# Mutating a nanobody against a tail assembly chaperone

The target is a tail assembly chaperone from Alphaproteobacteria: MDFDDQLRRYFGTDDPTTVTPAALEAGIDRMKVDFGMEKDKGRKFALWALMYMLGAAPDLDVAFSDEADRNTARDFMDMMAKTQGGG

The starting binder is a 117-residue nanobody: QVQLVESGGGLVQAGGSLRLSCAASGIPFSTTVMAWYRQDPGKQRALVARIALLDVAIYDDSVKGRFTISRDNAKNTVHLQMNSLKPEDTAVYYCNARSPMGPPQYWGQGTQVTVSS

The target site includes helical residues such as Phe3, Leu7, Tyr52, Leu54 and Met80, plus a loop from Gly55 to Asp59. Numbering runs sequentially along each chain, without an antibody scheme. However plausible they look, all structures and binding effects here are computed, not measured.

## S99Y

Binder Ser99, in the CDR3 loop, becomes tyrosine. The starting design has no reliable placement on the target, so its contacts are unknown.

Q: If the starting design acquires S99Y, which way does predicted binding move?

A: Downward, most likely. The variant cannot be placed reliably either, so contacts offer no explanation.

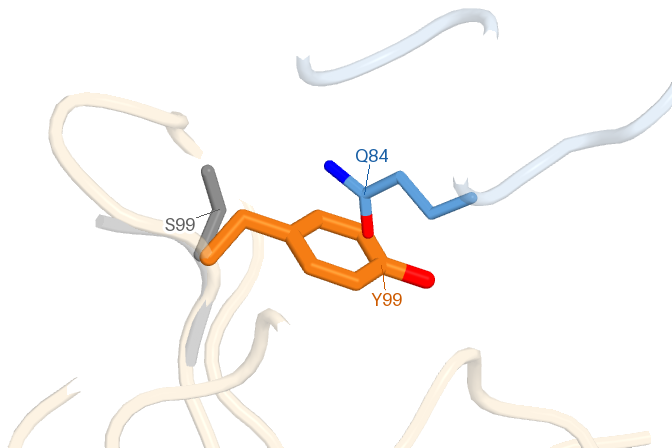
S99Y near target Gln84, with the old binder overlaid on the new pose, the old side chain gray, the new one orange and the target blue. The close-ups each come from a single predicted structure, whose polar contacts are dashed; the text follows the consensus of the predictions, so the two can differ.

## P103S

Binder Pro103, also in CDR3 and without known contacts, becomes serine.

Q: Does P103S improve or worsen predicted binding?

A: It improves it, and this variant becomes the running best. The binder now settles into a pose, although Ser103 makes no consistent target contact. Removing proline's backbone constraint may let the loop fit better.

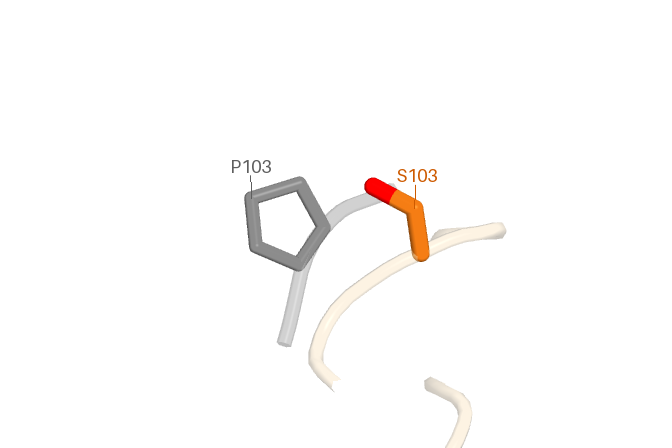
P103S, with no target residue near enough to draw.

## R50Y/V56W

Two binder CDR2 residues become aromatic. Arg50 hydrogen-bonds to the backbone of target Leu54, and Val56 rests against target Pro16.

Q: Does R50Y/V56W strengthen or weaken the modelled complex?

A: It strengthens it, and both mutations join the running best. Tyr50 keeps the hydrogen bond and adds contact with target Leu24. Trp56 spreads across target Phe3, Leu7, Phe11, Pro16, Leu50 and Leu54, and hydrogen-bonds to the Pro16 backbone. A broad indole plausibly suits this hydrophobic patch, though the pair alone cannot tell us which mutation helps.

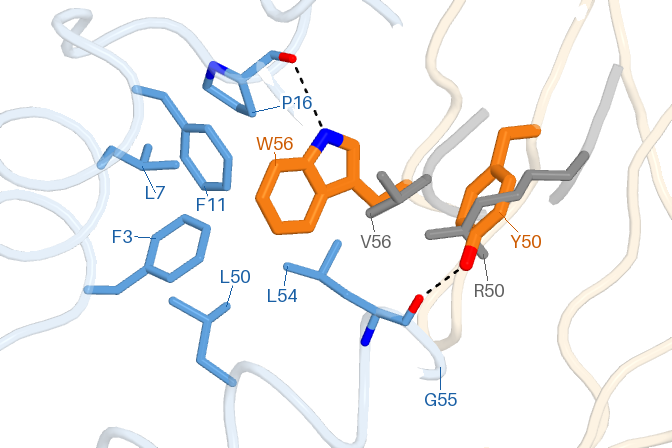
R50Y/V56W with target Phe3, Leu7, Phe11, Pro16, Leu50, Leu54 and Gly55.

## I58V/P100S

Binder Ile58, lying against target Val19, Thr20, Pro21 and Leu24, becomes valine. Binder Pro100, which touches target Tyr52 and makes backbone hydrogen bonds with Ala56 and Ala57, becomes serine.

Q: Would I58V/P100S be expected to disrupt binding?

A: Yes, severely. Val58 retains only Thr20 and Pro21. Ser100 still touches Tyr52 and hydrogen-bonds to its backbone, but loses the Ala56 bond. Loosening two parts of the interface together may explain the large drop.

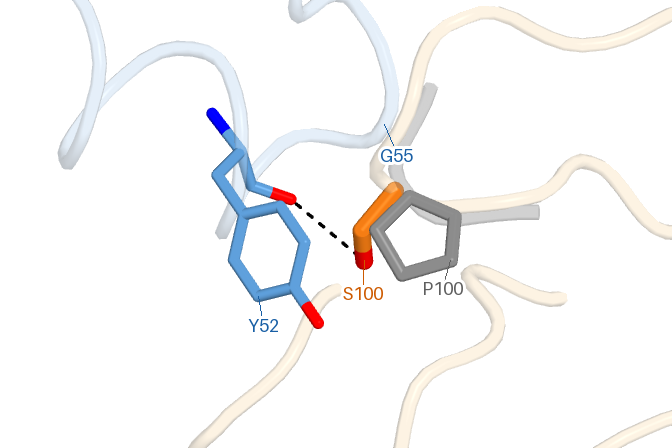
The P100S half of the pair, with target Tyr52 and Gly55.

## I58V

Here only binder Ile58 changes, losing one carbon where it meets target Val19, Thr20, Pro21 and Leu24.

Q: How does predicted binding shift, if at all, with I58V?

A: It shifts downward. Val58 reaches Pro21 and Leu24 but not Val19 or Thr20. Elsewhere some contacts form, while binder Ser30, Trp56 and Gly102 lose hydrogen bonds. Valine seems too short to cover this surface.

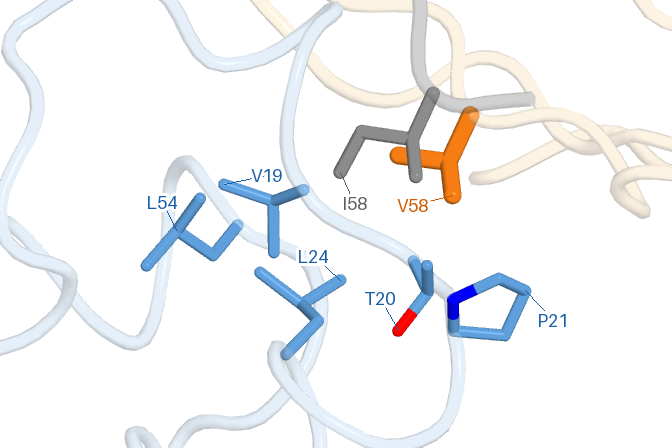
I58V with target Val19, Thr20, Pro21, Leu24 and Leu54.

## T31I

Binder Thr31, a CDR1 residue sitting against target Ala81, becomes isoleucine.

Q: After T31I, does predicted binding go down?

A: Yes, it goes down. Ile31 still touches only Ala81, so the greasier side chain finds no new partner. Binder Trp56 loses its hydrogen bond to target Pro16, but the local contacts do not explain the decline.

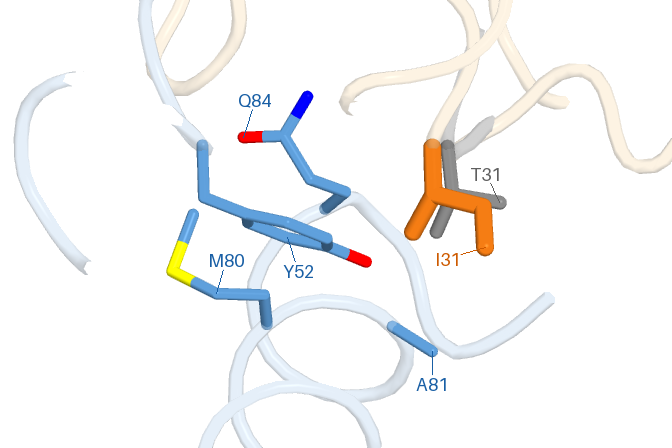
T31I with target Tyr52, Met80, Ala81 and Gln84.

## P100S

Serine replaces binder Pro100, this time as a single mutation. The proline leans on target Tyr52 while its backbone pairs with Ala56 and Ala57.

Q: If the running best acquires P100S, which way would predicted binding move?

A: Probably nowhere, and the running best keeps proline. Ser100 preserves those contacts and adds a hydrogen bond to the Tyr52 backbone. That bond may simply offset the loss of proline's rigidity.

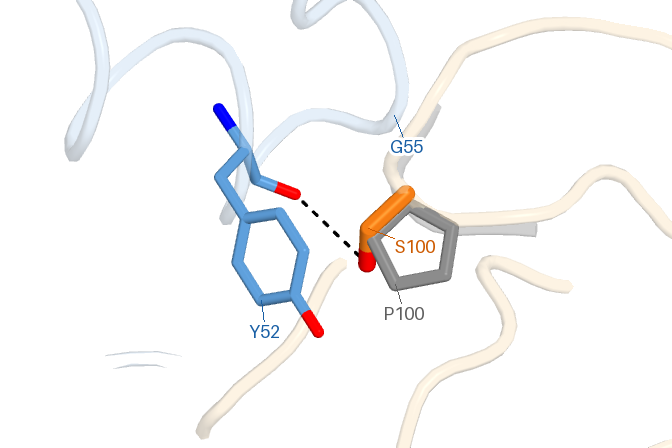
P100S with target Tyr52 and Gly55.

## P100V

The same binder proline, beside target Tyr52, Ala56 and Ala57, becomes valine.

Q: Does P100V improve or worsen binding in the prediction?

A: It worsens it greatly, leaving no trustworthy pose. Since serine is tolerated, losing the proline ring is unlikely to be the whole cause. Valine branches close to the backbone and may crowd the pairing between the two loops.

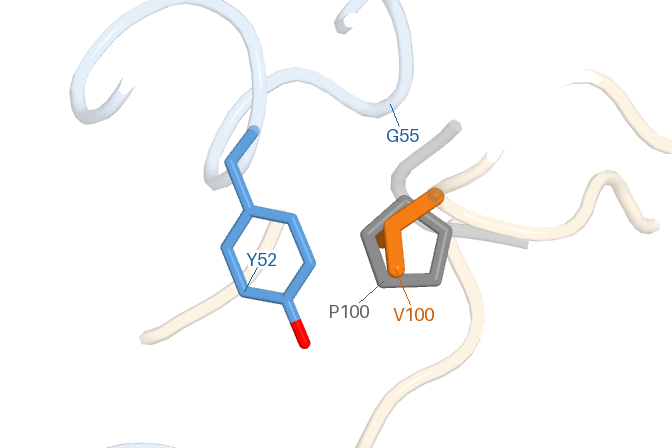
P100V with target Tyr52 and Gly55.

## W56V

Binder Trp56 reverts to valine while Tyr50 stays. The tryptophan covers target Phe3, Leu7, Phe11, Pro16, Leu50 and Leu54.

Q: Does W56V strengthen or weaken the modelled complex?

A: It weakens it sharply. Val56 reaches only Pro16 and Leu54, and the hydrogen bond to Pro16 disappears. This isolates tryptophan as an important part of the running best, probably because it buries hydrophobic surface that valine leaves uncovered.

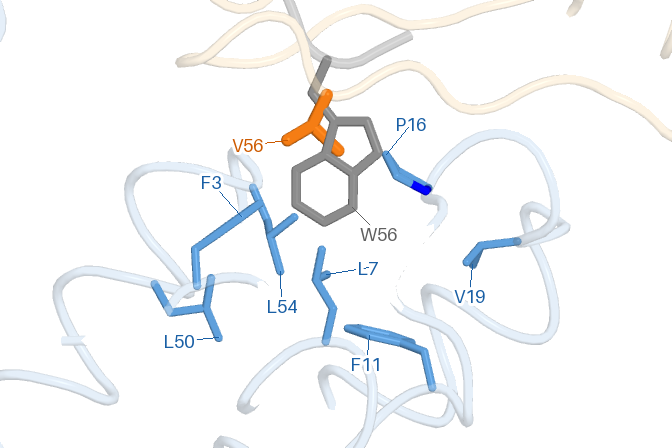
W56V with target Phe3, Leu7, Phe11, Pro16, Val19, Leu50 and Leu54.

## S30E/L54I

Binder Ser30 becomes glutamate and binder Leu54 becomes isoleucine. Both original residues hydrogen-bond through their backbones to target Gln84. Ser30 also rests on Gln84, and the leucine on target Met53 and Met80.

Q: Would S30E/L54I disrupt predicted binding?

A: Yes, it suffers. Glu30 touches target Gln84 and Gly85, while Ile54 keeps only Met53. Both hydrogen bonds vanish, although binder Leu53 picks one up with Gln84. Lost packing on Met80 may contribute, but neither mutation can be blamed individually.

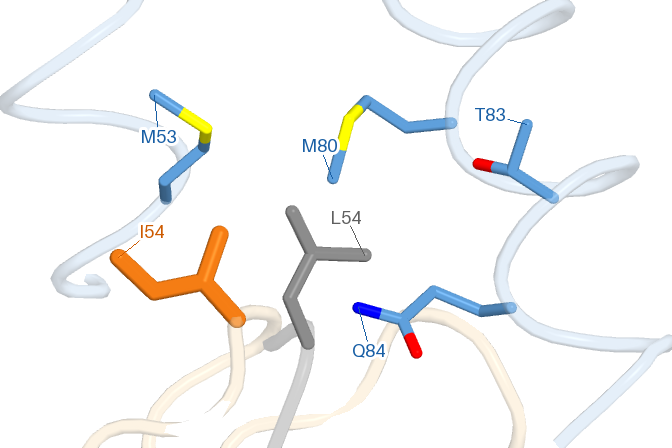
The L54I half of the pair, with target Met53, Met80, Thr83 and Gln84.

## L54I/P100S

Isoleucine replaces binder Leu54, which contacts target Met53, Met80 and Gln84. Serine replaces binder Pro100, which contacts target Tyr52, Ala56 and Ala57.

Q: How does computed binding shift, if at all, with L54I/P100S?

A: It shifts far downward. Ile54 touches target Phe3 and Met53 but gives up Met80 and Gln84. Ser100 gains the Tyr52 backbone bond and loses the one to Ala56. Though neutral alone, serine may leave the loop less able to tolerate changes elsewhere.

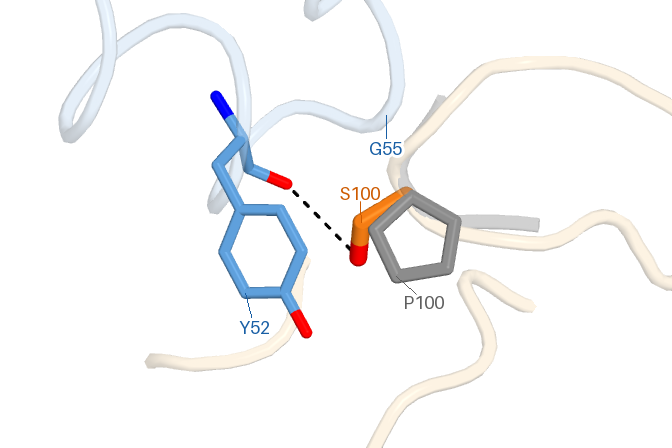
P100S within this pair, with target Tyr52 and Gly55.

## A57T

Binder Ala57, in CDR2, only grazes target Pro16. It becomes threonine.

Q: After A57T, is binding predicted to go down?

A: No, it stays about level, and alanine is retained. Thr57 has no lasting target contact, which suggests that this side chain contributes little despite sitting between binder Trp56 and Ile58.

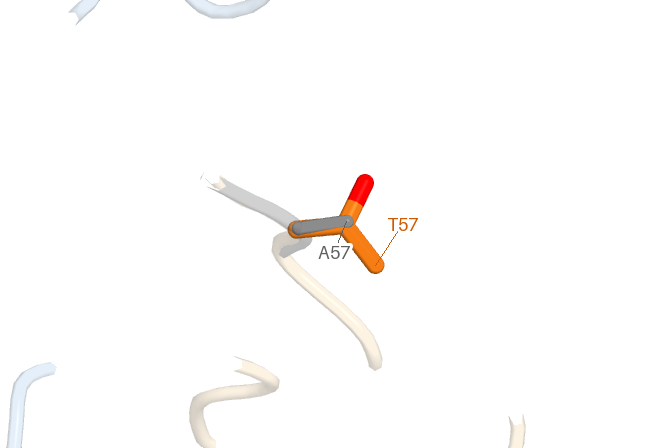
A57T, with no target residue within drawing range.

## I58N/S99T

Binder Ile58, against target Val19, Thr20, Pro21 and Leu24, becomes asparagine. Binder Ser99, which just brushes target Gly55, becomes threonine.

Q: If the running best acquires I58N/S99T, where does predicted binding go?

A: Steeply downward, most likely. Asn58 moves onto target Thr17, Thr18 and Val19, hydrogen-bonding to the Thr17 and Val19 backbones. Thr99 remains marginal, while binder Tyr50 and Trp56 rearrange their contacts. The new polar bonds may be a poor trade for isoleucine's packing, though S99T could share the blame.

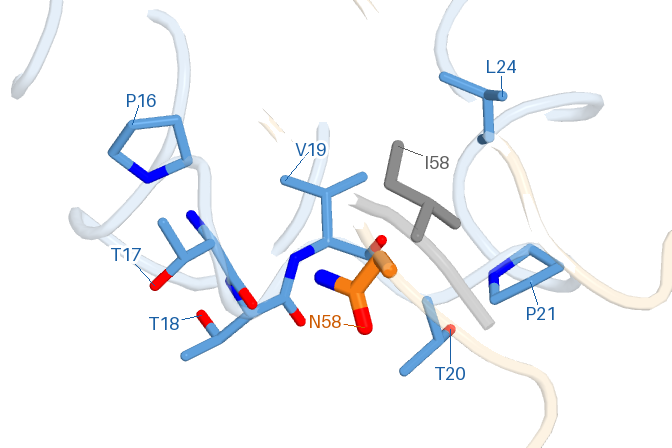
I58N with target Pro16 through Pro21, and Leu24.

## L54T

Binder Leu54 becomes the smaller, more polar threonine. The leucine lies against target Met53 and Met80, with its backbone bonded to Gln84.

Q: Does L54T improve or worsen expected binding?

A: It worsens it. Thr54 keeps only Met53. Binder Ser30 also loses its Gln84 bond, while binder Leu53 gains one. Threonine and isoleucine both branch near the backbone and both miss Met80, suggesting that leucine's shape matters here.

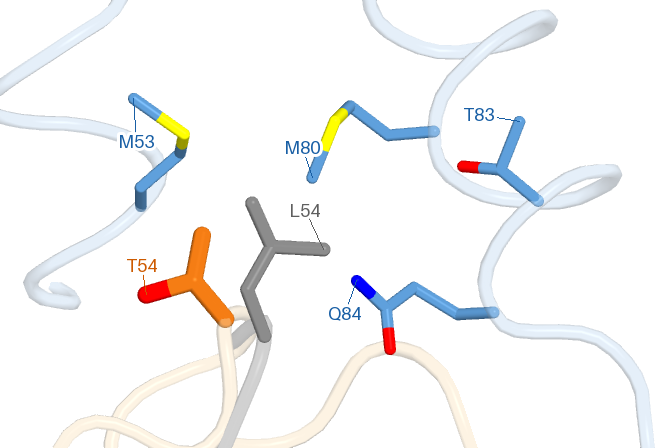
L54T with target Met53, Met80, Thr83 and Gln84.

## S99E

Binder Ser99, in glancing contact with target Gly55, becomes negatively charged glutamate.

Q: Does S99E strengthen or weaken the predicted complex?

A: It strengthens it, giving a new running best. Glu99 itself still only skims Gly55, so its own contacts do not explain the gain. Nearby, binder Met101 gains target Asp59, and binder Gly102 switches its backbone bond from target Gly55 to Ala57. Binder Pro100 lets go of target Ala56, and Ile58 of target Pro21. The benefit may come indirectly from a reseated CDR3.

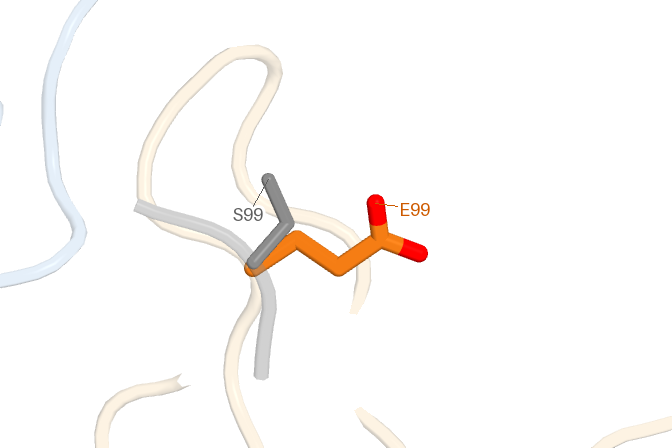
S99E, with no target residue close enough to show.

## P100Y

Binder Pro100, now touching target Tyr52 and backbone-bonded to target Ala57, becomes tyrosine.

Q: Would P100Y disrupt modelled binding?

A: Yes, badly, and the binder can no longer be placed with confidence. As with valine, crowding is a plausible cause: a large ring may not fit where the two backbones meet.

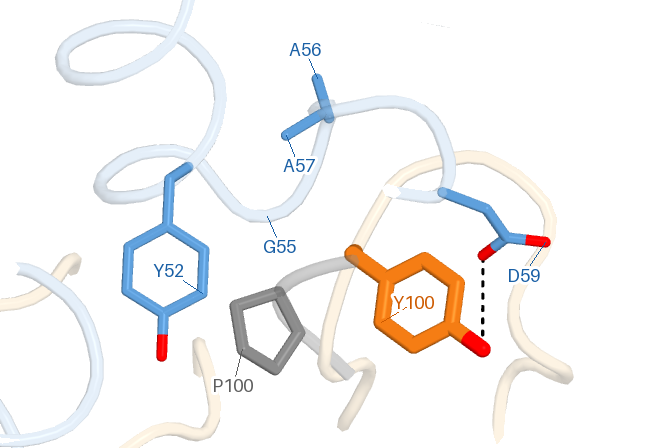
P100Y with target Tyr52, Gly55, Ala56, Ala57 and Asp59.

## The overall best: R50Y/V56W/S99E/P103S

This design is predicted to bind far better than the start, with moderate confidence in its interface: QVQLVESGGGLVQAGGSLRLSCAASGIPFSTTVMAWYRQDPGKQRALVAYIALLDWAIYDDSVKGRFTISRDNAKNTVHLQMNSLKPEDTAVYYCNAREPMGSPQYWGQGTQVTVSS

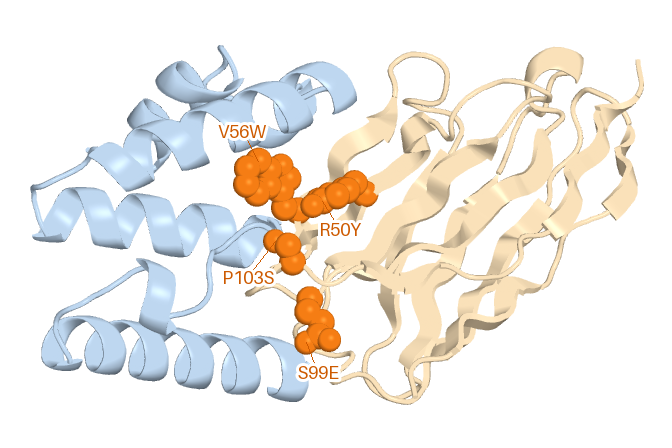
The whole complex, with the target pale blue, the binder pale orange and the mutated side chains as orange spheres.

## What this target wants from a binder

The predictions favor well-fitted hydrophobic side chains in CDR2. Tryptophan at binder position 56 covers the target patch formed by Phe3, Leu7, Pro16, Leu50 and Leu54. Isoleucine at 58 spans target Val19, Thr20 and Leu24, and leucines at 53 and 54 meet target Met53 and Met80. Binder Tyr50 adds packing and a hydrogen bond, although its separate contribution is untested.

In CDR3, they favor backbone pairing with target Ala57 through binder Pro100 and Gly102, with Met101 lying against target Tyr52, Asp59, Leu60 and Met77. Glutamate at 99 and serine at 103 appear to help indirectly. In CDR1, small polar Ser30 and Thr31 sit against target Gln84 and Ala81, respectively.

The predictions argue against shrinking binder positions 56 or 58, branching near the backbone at 54, isoleucine at 31, and valine or tyrosine at 100. Serine at 100 is tolerated alone but fares poorly in both combinations tried, so proline is the safer choice.